The target is a WYL domain-containing protein from Thermoactinomycetaceae.

Target sequence: MVDIVLQQAVRKNEPVEIIYMDNRAGAITQRQIRIYRMTAETVKAYCYERQAVRTFRRDHILAAQRGERRRGSRQ

Starting nanobody, numbered sequentially along the chain: QVQLQESGGGLVQAGGSLRLSCTYSGQTSSISAMGWFRQAPGKERETVATIKRSDGSIQYADAVKGRFTISRDNAKDTVYLEMNSLKPEDTAVYYCASVTLDSSGRFQINWGQGTQVTVSS

Predicted starting complex, target first:
């Protein structure tokens, strides 16, 4: 499910909301991202909260859903 | 909402074992992932182990691999952390957390109150 959401977002060039295991931010964080590229192990993406490109580990993404829609405003 | 209740912490000698339990209740169908986290005095909270609902995949922190096991019992609405070969460095407050979708479709992170684990040498 997580991988399917990420792969579809890359193909469609759409933002994704993720819950991420982030060692620096007290363990887990919520992020809106736009993915540029995926490998087997990583996701390179623009992070809207950081206003910067970051590399995320795929195995640290706990949950993902489409993000450009505001949650609860459009399904 | 999801409510979390941790148990099983305590004092144990180095090399010993403990089993932590986290019972969850409420809108449990909204849970996307669960995990165990810990915080030692003066340190930031860190991930210990996570389990995803979608495929059951598990991630461990490097420091606990081979010694700790996370598991989920859906019949009892409980997530476990089996801790073996405990070391003094494992001393911390251990927290259960869940990732849920609320009624607005937003992710929420819910935390338990924590349970103390103390490993003496």
């Amino acid at each position: 499910m997580v991988d399917i959401v990420l792969q579809q977002a890359v193909r469609k060039n759409e933002p994704v909301e993720i819950i991420y295991m982030d060692n620096r931010a007290g363990a887990i964080t919520q992020r809106q991202i736009r993915i540029y590229r995926m490998t087997a192990e990583t996701v390179k993406a623009y992070c809207y909260e950081r206003q910067a490109v970051r590399t995320f580990r795929r195995d640290h993404i706990l949950a993902a859903q489409r993000g450009e829609r505001r949650r609860g405003s459009r399904q | 909402q999801v409510q979390l209740q941790e148990s099983g912490g305590g004092l144990v000698q180095a090399g010993g074992s403990l089993r932590l339990s986290c019972t969850y209740s409420g809108q449990t169908s909204s849970i996307s992932a669960m995990g165990w986290f810990r915080q030692a005095p003066g340190k930031e909270r860190e991930t210990v182990a996570t389990i995803k609902r979608s495929d059951g995949s598990i991630q461990y922190a490097d420091a606990v691999k081979g010694r700790f096991t996370i598991s989920r019992d859906n019949a009892k609405d409980t997530v476990y952390l089996e801790m073996n070969s405990l070391k003094p460095e494992d001393t911390a407050v251990y927290y259960c957390a869940s990732v849920t979708l609320d009624s607005s479709g937003r992710f929420q992170i819910n935390w338990g109150q924590g349970t103390q684990v103390t490993v003496s040498s």

All structures and binding effects here are computed predictions, not laboratory measurements.

## Mutant 1: F107L

F107L, in the binder's CDR3, produces tighter predicted binding than the start. Leucine keeps phenylalanine's packing against target E17, I19, A63, A64 and Q65, adds I18, and forms backbone hydrogen bonds with E17 and Q30. Binder I109 reaches target I19, though binder G105 loses a hydrogen bond. The smaller side chain probably lets the loop settle closer. This becomes the working design.

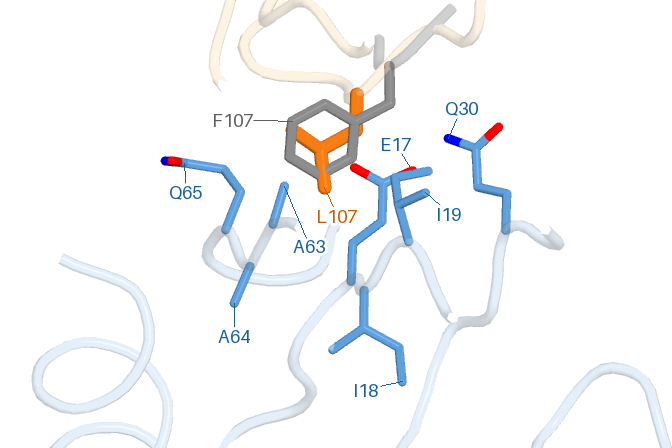
F107L beside target E17, I19 and Q30, with the old side chain gray, the new one orange and target residues blue. These views use one predicted model apiece and draw its polar contacts as dashes; some don't hold up in repeat predictions, and the text doesn't count them.

## Mutant 2: K52R, I109A

Against the working design, K52R with I109A is predicted to be far worse. In CDR2, K52 hydrogen-bonds to the backbone of target I61 and rests on L62; in CDR3, I109 covers target I19 and I28. The mutant cannot be placed reliably, and either replacement could be responsible.

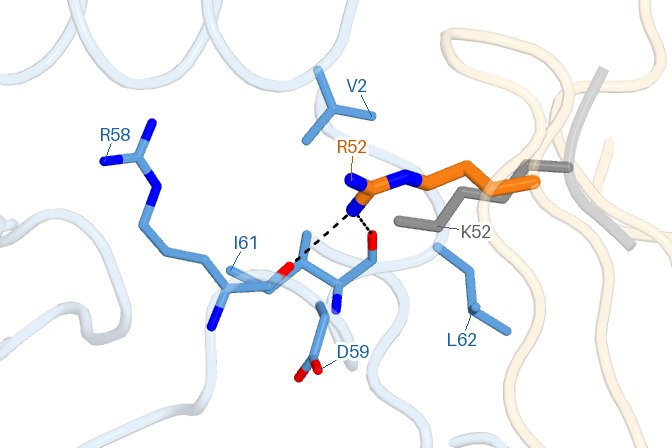
K52R near target I61 and L62.

## Mutant 3: L107I

L107I brings a loss of predicted affinity. Isoleucine gives up both backbone hydrogen bonds and the packing against target I18, A63 and A64. It matches leucine in size, so its branching next to the backbone is the likely problem.

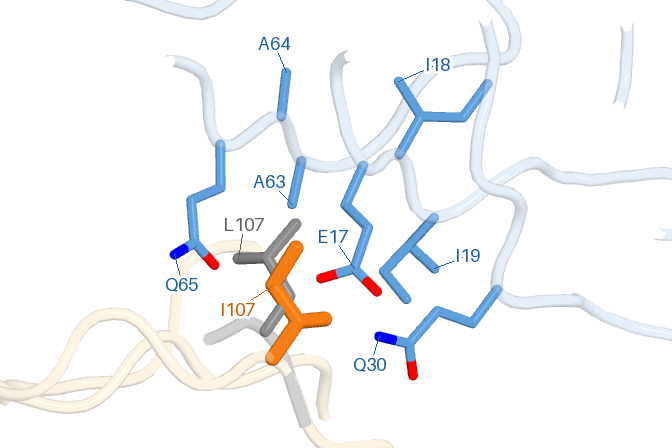
L107I among target E17, I18, I19, A63 and A64.

## Mutant 4: T50L, L101E, S104A, R106Y

According to the prediction, the T50L, L101E, S104A and R106Y mutant binds far worse. In the working design, T50 meets target L62, L101 meets target Q65, and R106 forms a salt bridge with target E17. Removing a positive charge and adding a negative one may hurt here, but no dependable pose confirms this.

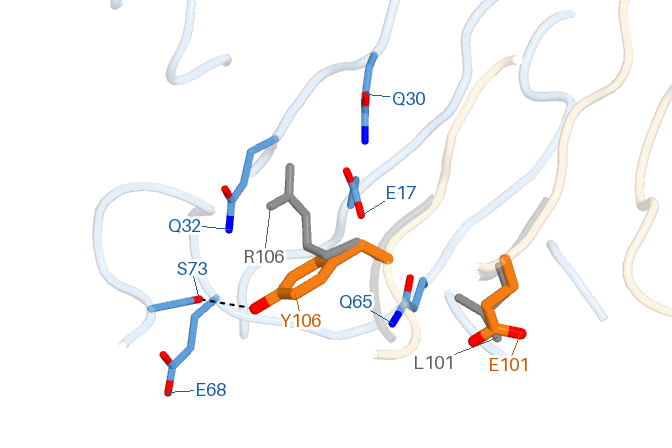
R106Y and L101E near target E17, Q65 and E68.

## Mutant 5: L107G

With L107G, the binder is expected to bind much less tightly. Its placement is uncertain, but glycine has no side chain, so it presumably leaves the patch around target I19 and A63 uncovered.

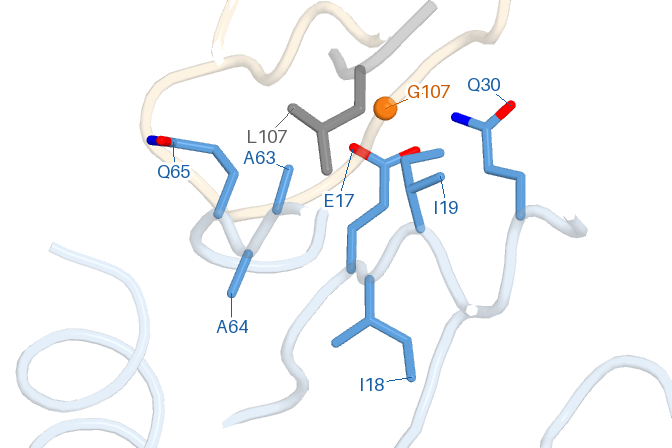
L107G laid onto the earlier design's pose, near target I19 and A63.

## Mutant 6: I109F

The computed effect of I109F is strongly unfavorable. Isoleucine fits against target I19 and I28, while the mutant finds no trustworthy pose. Phenylalanine is also hydrophobic, which suggests that the ring's size or shape is at fault.

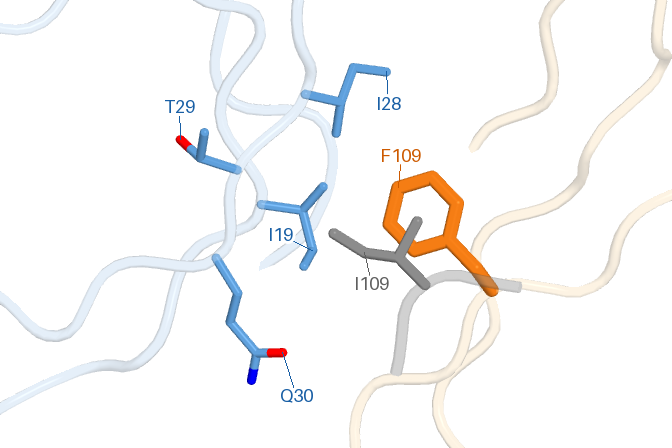
I109F beside target I19 and I28.

## Mutant 7: A33S, V99Q, R106L, I109N

Together, A33S, V99Q, R106L and I109N produce far weaker predicted binding. Binder V99 and I109, both against target I19, turn polar, and R106 loses the charge behind its salt bridge. Any of these could matter, and the bound arrangement is unresolved.

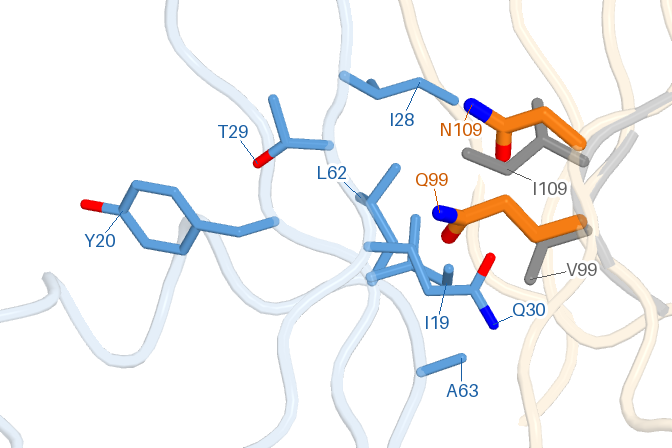
I109N and V99Q laid onto the earlier design's pose, near target I19 and I28.

## Mutant 8: S32Q, M34V

Compared with the working design, S32Q with M34V, both in CDR1, is predicted to be better. Serine only grazes target L62 and A63, whereas the longer glutamine packs against A63. Binder position 34 makes no lasting contact before or after, though it could contribute indirectly. Both replacements are carried forward.

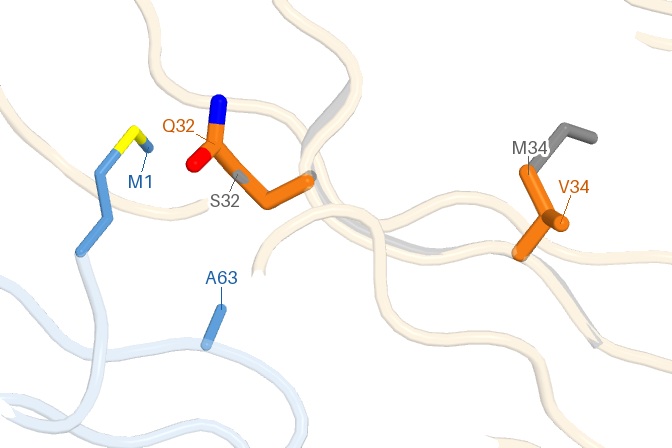
S32Q and M34V with target M1 and A63.

## Mutant 9: T50G, V99T, R106S, L107V

Combining T50G, V99T, R106S and L107V gives a large loss of predicted affinity. The original residues pack against target L62 and I19 and form salt bridges with E17 and E68. Smaller or more polar substitutes plausibly weaken several contacts at once, although no reliable structure shows how.

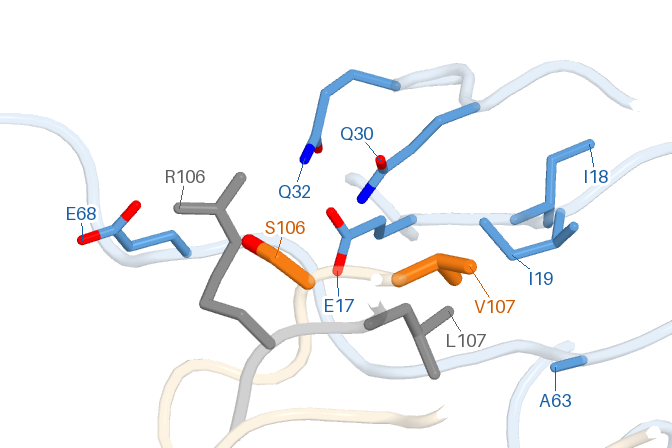
L107V and R106S laid onto the earlier design's pose, near target E17, I19 and E68.

## Mutant 10: Q32D

The Q32D mutant is predicted to bind worse than the working design. Aspartate merely brushes target L62 and A63, and a new hydrogen bond from binder T47 to target A27 does not compensate. Like serine, aspartate may be too short to pack here.

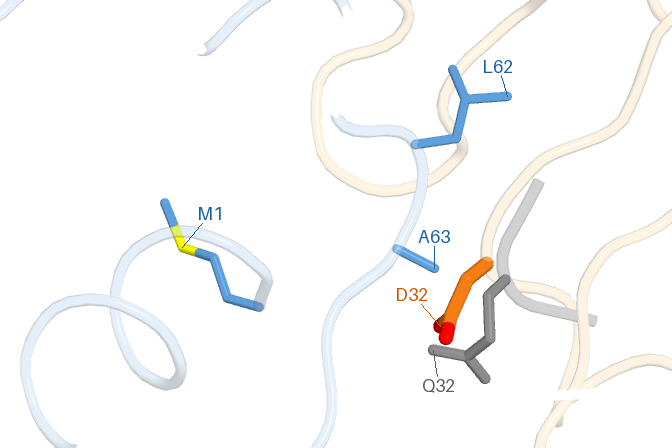
Q32D near target L62 and A63.

## Mutant 11: T28I

With T28I, the binder is expected to bind about as tightly as before. Neither side chain at this CDR1 position steadily touches the target, and the working design keeps threonine.

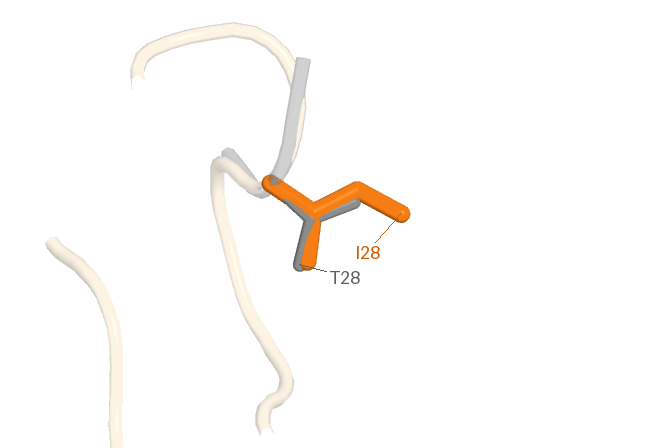
T28I, with no target residue close enough to draw.

## Mutant 12: R53F, S104R

The modelled effect of R53F with S104R is roughly neutral. Position 53 in CDR2 stays out of steady contact, and the new CDR3 arginine only skims target E68, forming no salt bridge. Neither replacement is kept from this mutant.

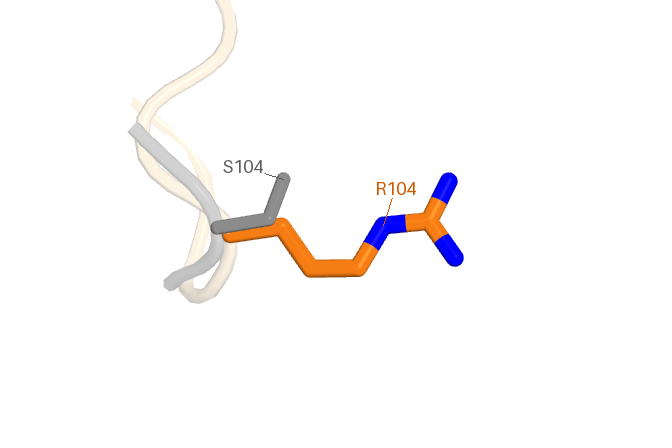
S104R, with no target residue close enough to draw.

## Mutant 13: R53F, S54G, T100I, D102T

R53F and S54G in CDR2, with T100I and D102T in CDR3, produce tighter predicted binding. None of the new residues steadily contacts the target. Binder positions 54 and 33 lose packing on target V2 and L62 respectively, while framework T47 gains a hydrogen bond to the backbone of target A27. That bond also appears in mutants 10 and 12 without improvement, so the contacts do not explain the gain. All four replacements join the working design.

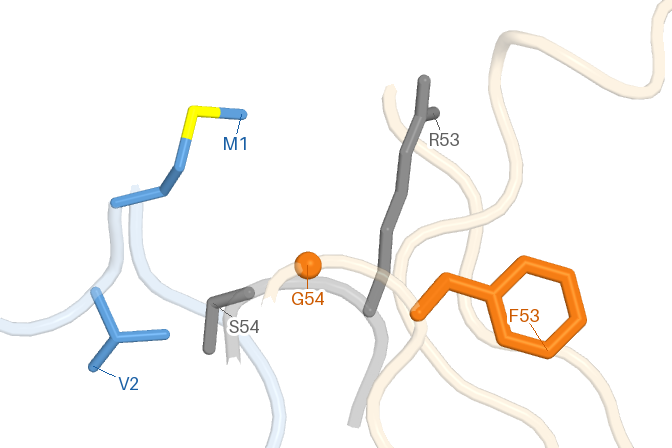
S54G and R53F near target M1 and V2.

## Mutant 14: L107Y

Relative to the updated working design, L107Y is predicted to be far worse. Tyrosine hydrogen-bonds to the backbone of target A64 and Q65, but loses leucine's bonds to E17 and Q30 and its contact with I18. Binder F37, T47 and L101 also lose contacts, suggesting that the bulky ring shifts the wider interface.

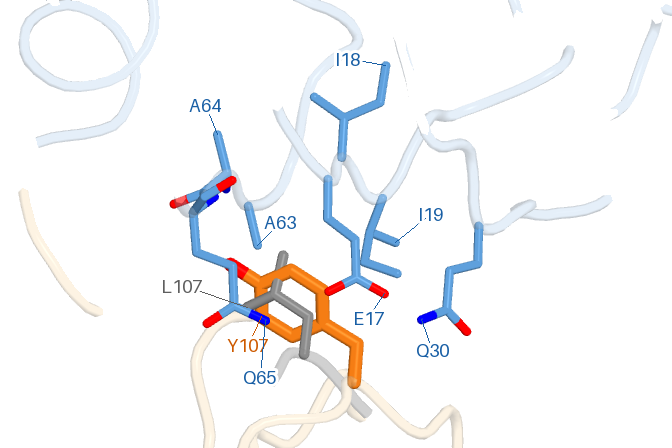
L107Y among target E17, Q30, A64 and Q65.

## Mutant 15: Q59R, L107M

Q59R with L107M lowers predicted affinity. Methionine preserves leucine's contacts. In CDR2, arginine trades glutamine's packing on target M21 and D59 for packing and a hydrogen bond with H60, and sits near target R57. Repulsion between these positive charges may contribute, but the two replacements cannot be separated.

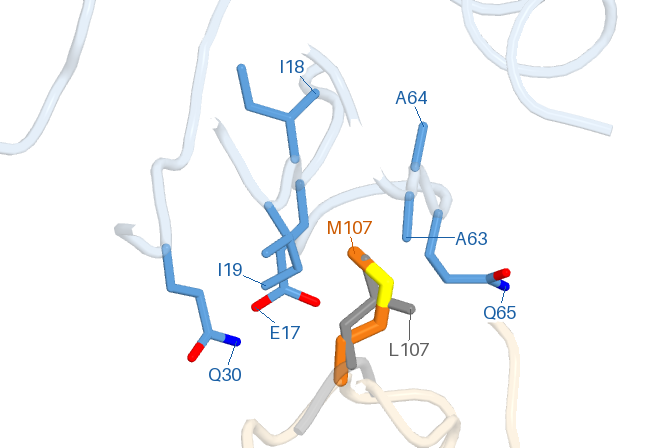
L107M among target E17, I18, I19 and Q30.

## Mutant 16: Q32I, L101D, R106Y, I109F

The prediction has the Q32I, L101D, R106Y and I109F mutant binding far worse. No convincing pose emerges. The replaced residues contact target A63, Q65, E68, I19 and I28, and I109F, already very damaging alone, may be enough to explain the loss.

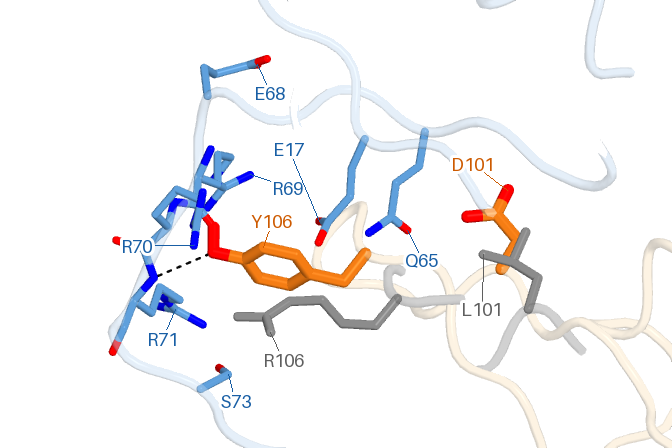
R106Y and L101D near target E17, Q65 and E68.

## Mutant 17: L101F, L107M

With L101F and L107M, the binder is expected to bind less tightly. Phenylalanine still meets target Q65. Methionine retains the packing, but its backbone now bonds to target Q65 instead of E17 and Q30. Both methionine mutants fare worse, which casts suspicion on L107M without isolating it.

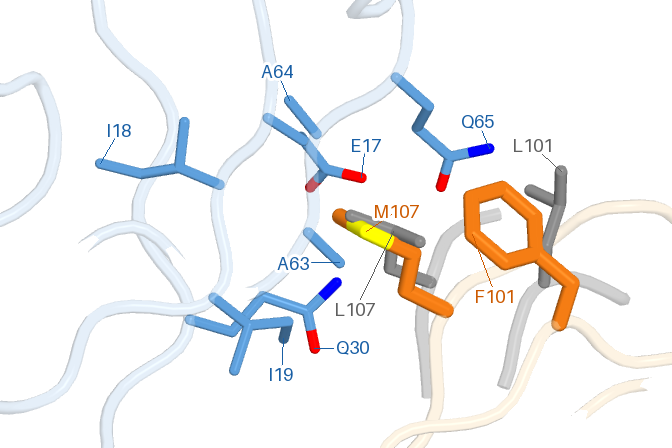
L107M and L101F near target E17, Q30 and Q65.

## Mutant 18: L107H

The predicted effect of L107H is strongly unfavorable. Histidine hydrogen-bonds to target E17 but loses the bond to Q30 and the packing on I18, while binder R106 loses its salt bridge with target E68. A polar ring appears poorly suited to this largely nonpolar patch.

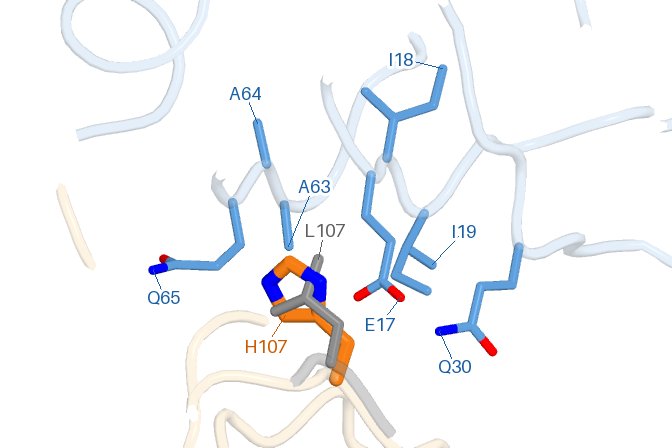
L107H among target E17, I18, I19 and Q30.

## What the predictions favor

The best design is mutant 13, which carries S32Q, M34V, R53F, S54G, T100I, D102T and F107L. It is predicted to bind far better than the start, through a confidently modelled interface.

Final sequence: QVQLQESGGGLVQAGGSLRLSCTYSGQTSSIQAVGWFRQAPGKERETVATIKFGDGSIQYADAVKGRFTISRDNAKDTVYLEMNSLKPEDTAVYYCASVILTSSGRLQINWGQGTQVTVSS

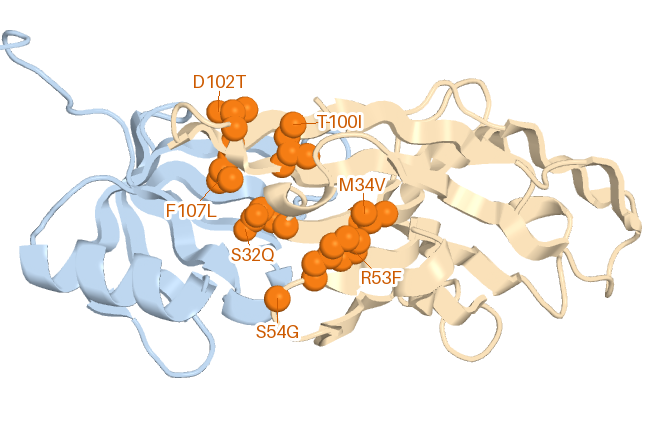
The final complex, with the target pale blue, the binder pale orange and side chains that differ from the start as orange spheres.

The predictions favor closely fitted aliphatic side chains against the target's strands. The clearest preference is leucine at binder position 107, packed around target I19 and A63 with its backbone bonded to E17 and Q30. Isoleucine suits binder position 109, and glutamine at 32 appears to supply the reach to target A63.

Binder V99, L101 and framework F37, T47 and W111 extend the packing, while T50, K52 and Q59 cover the area around target M21 and L62. Binder R106 offers a positive charge to target E68. None of these is changed alone, so the case for keeping each is less direct.

The predictions argue against rings, glycine or isoleucine at binder position 107, phenylalanine at 109 and aspartate at 32. More tentatively, they disfavor polar residues facing target I19, acids at binder position 101 and positive charge near target R57. Loop positions outside direct contact tolerate more change, and can improve predicted binding for reasons the contacts do not reveal.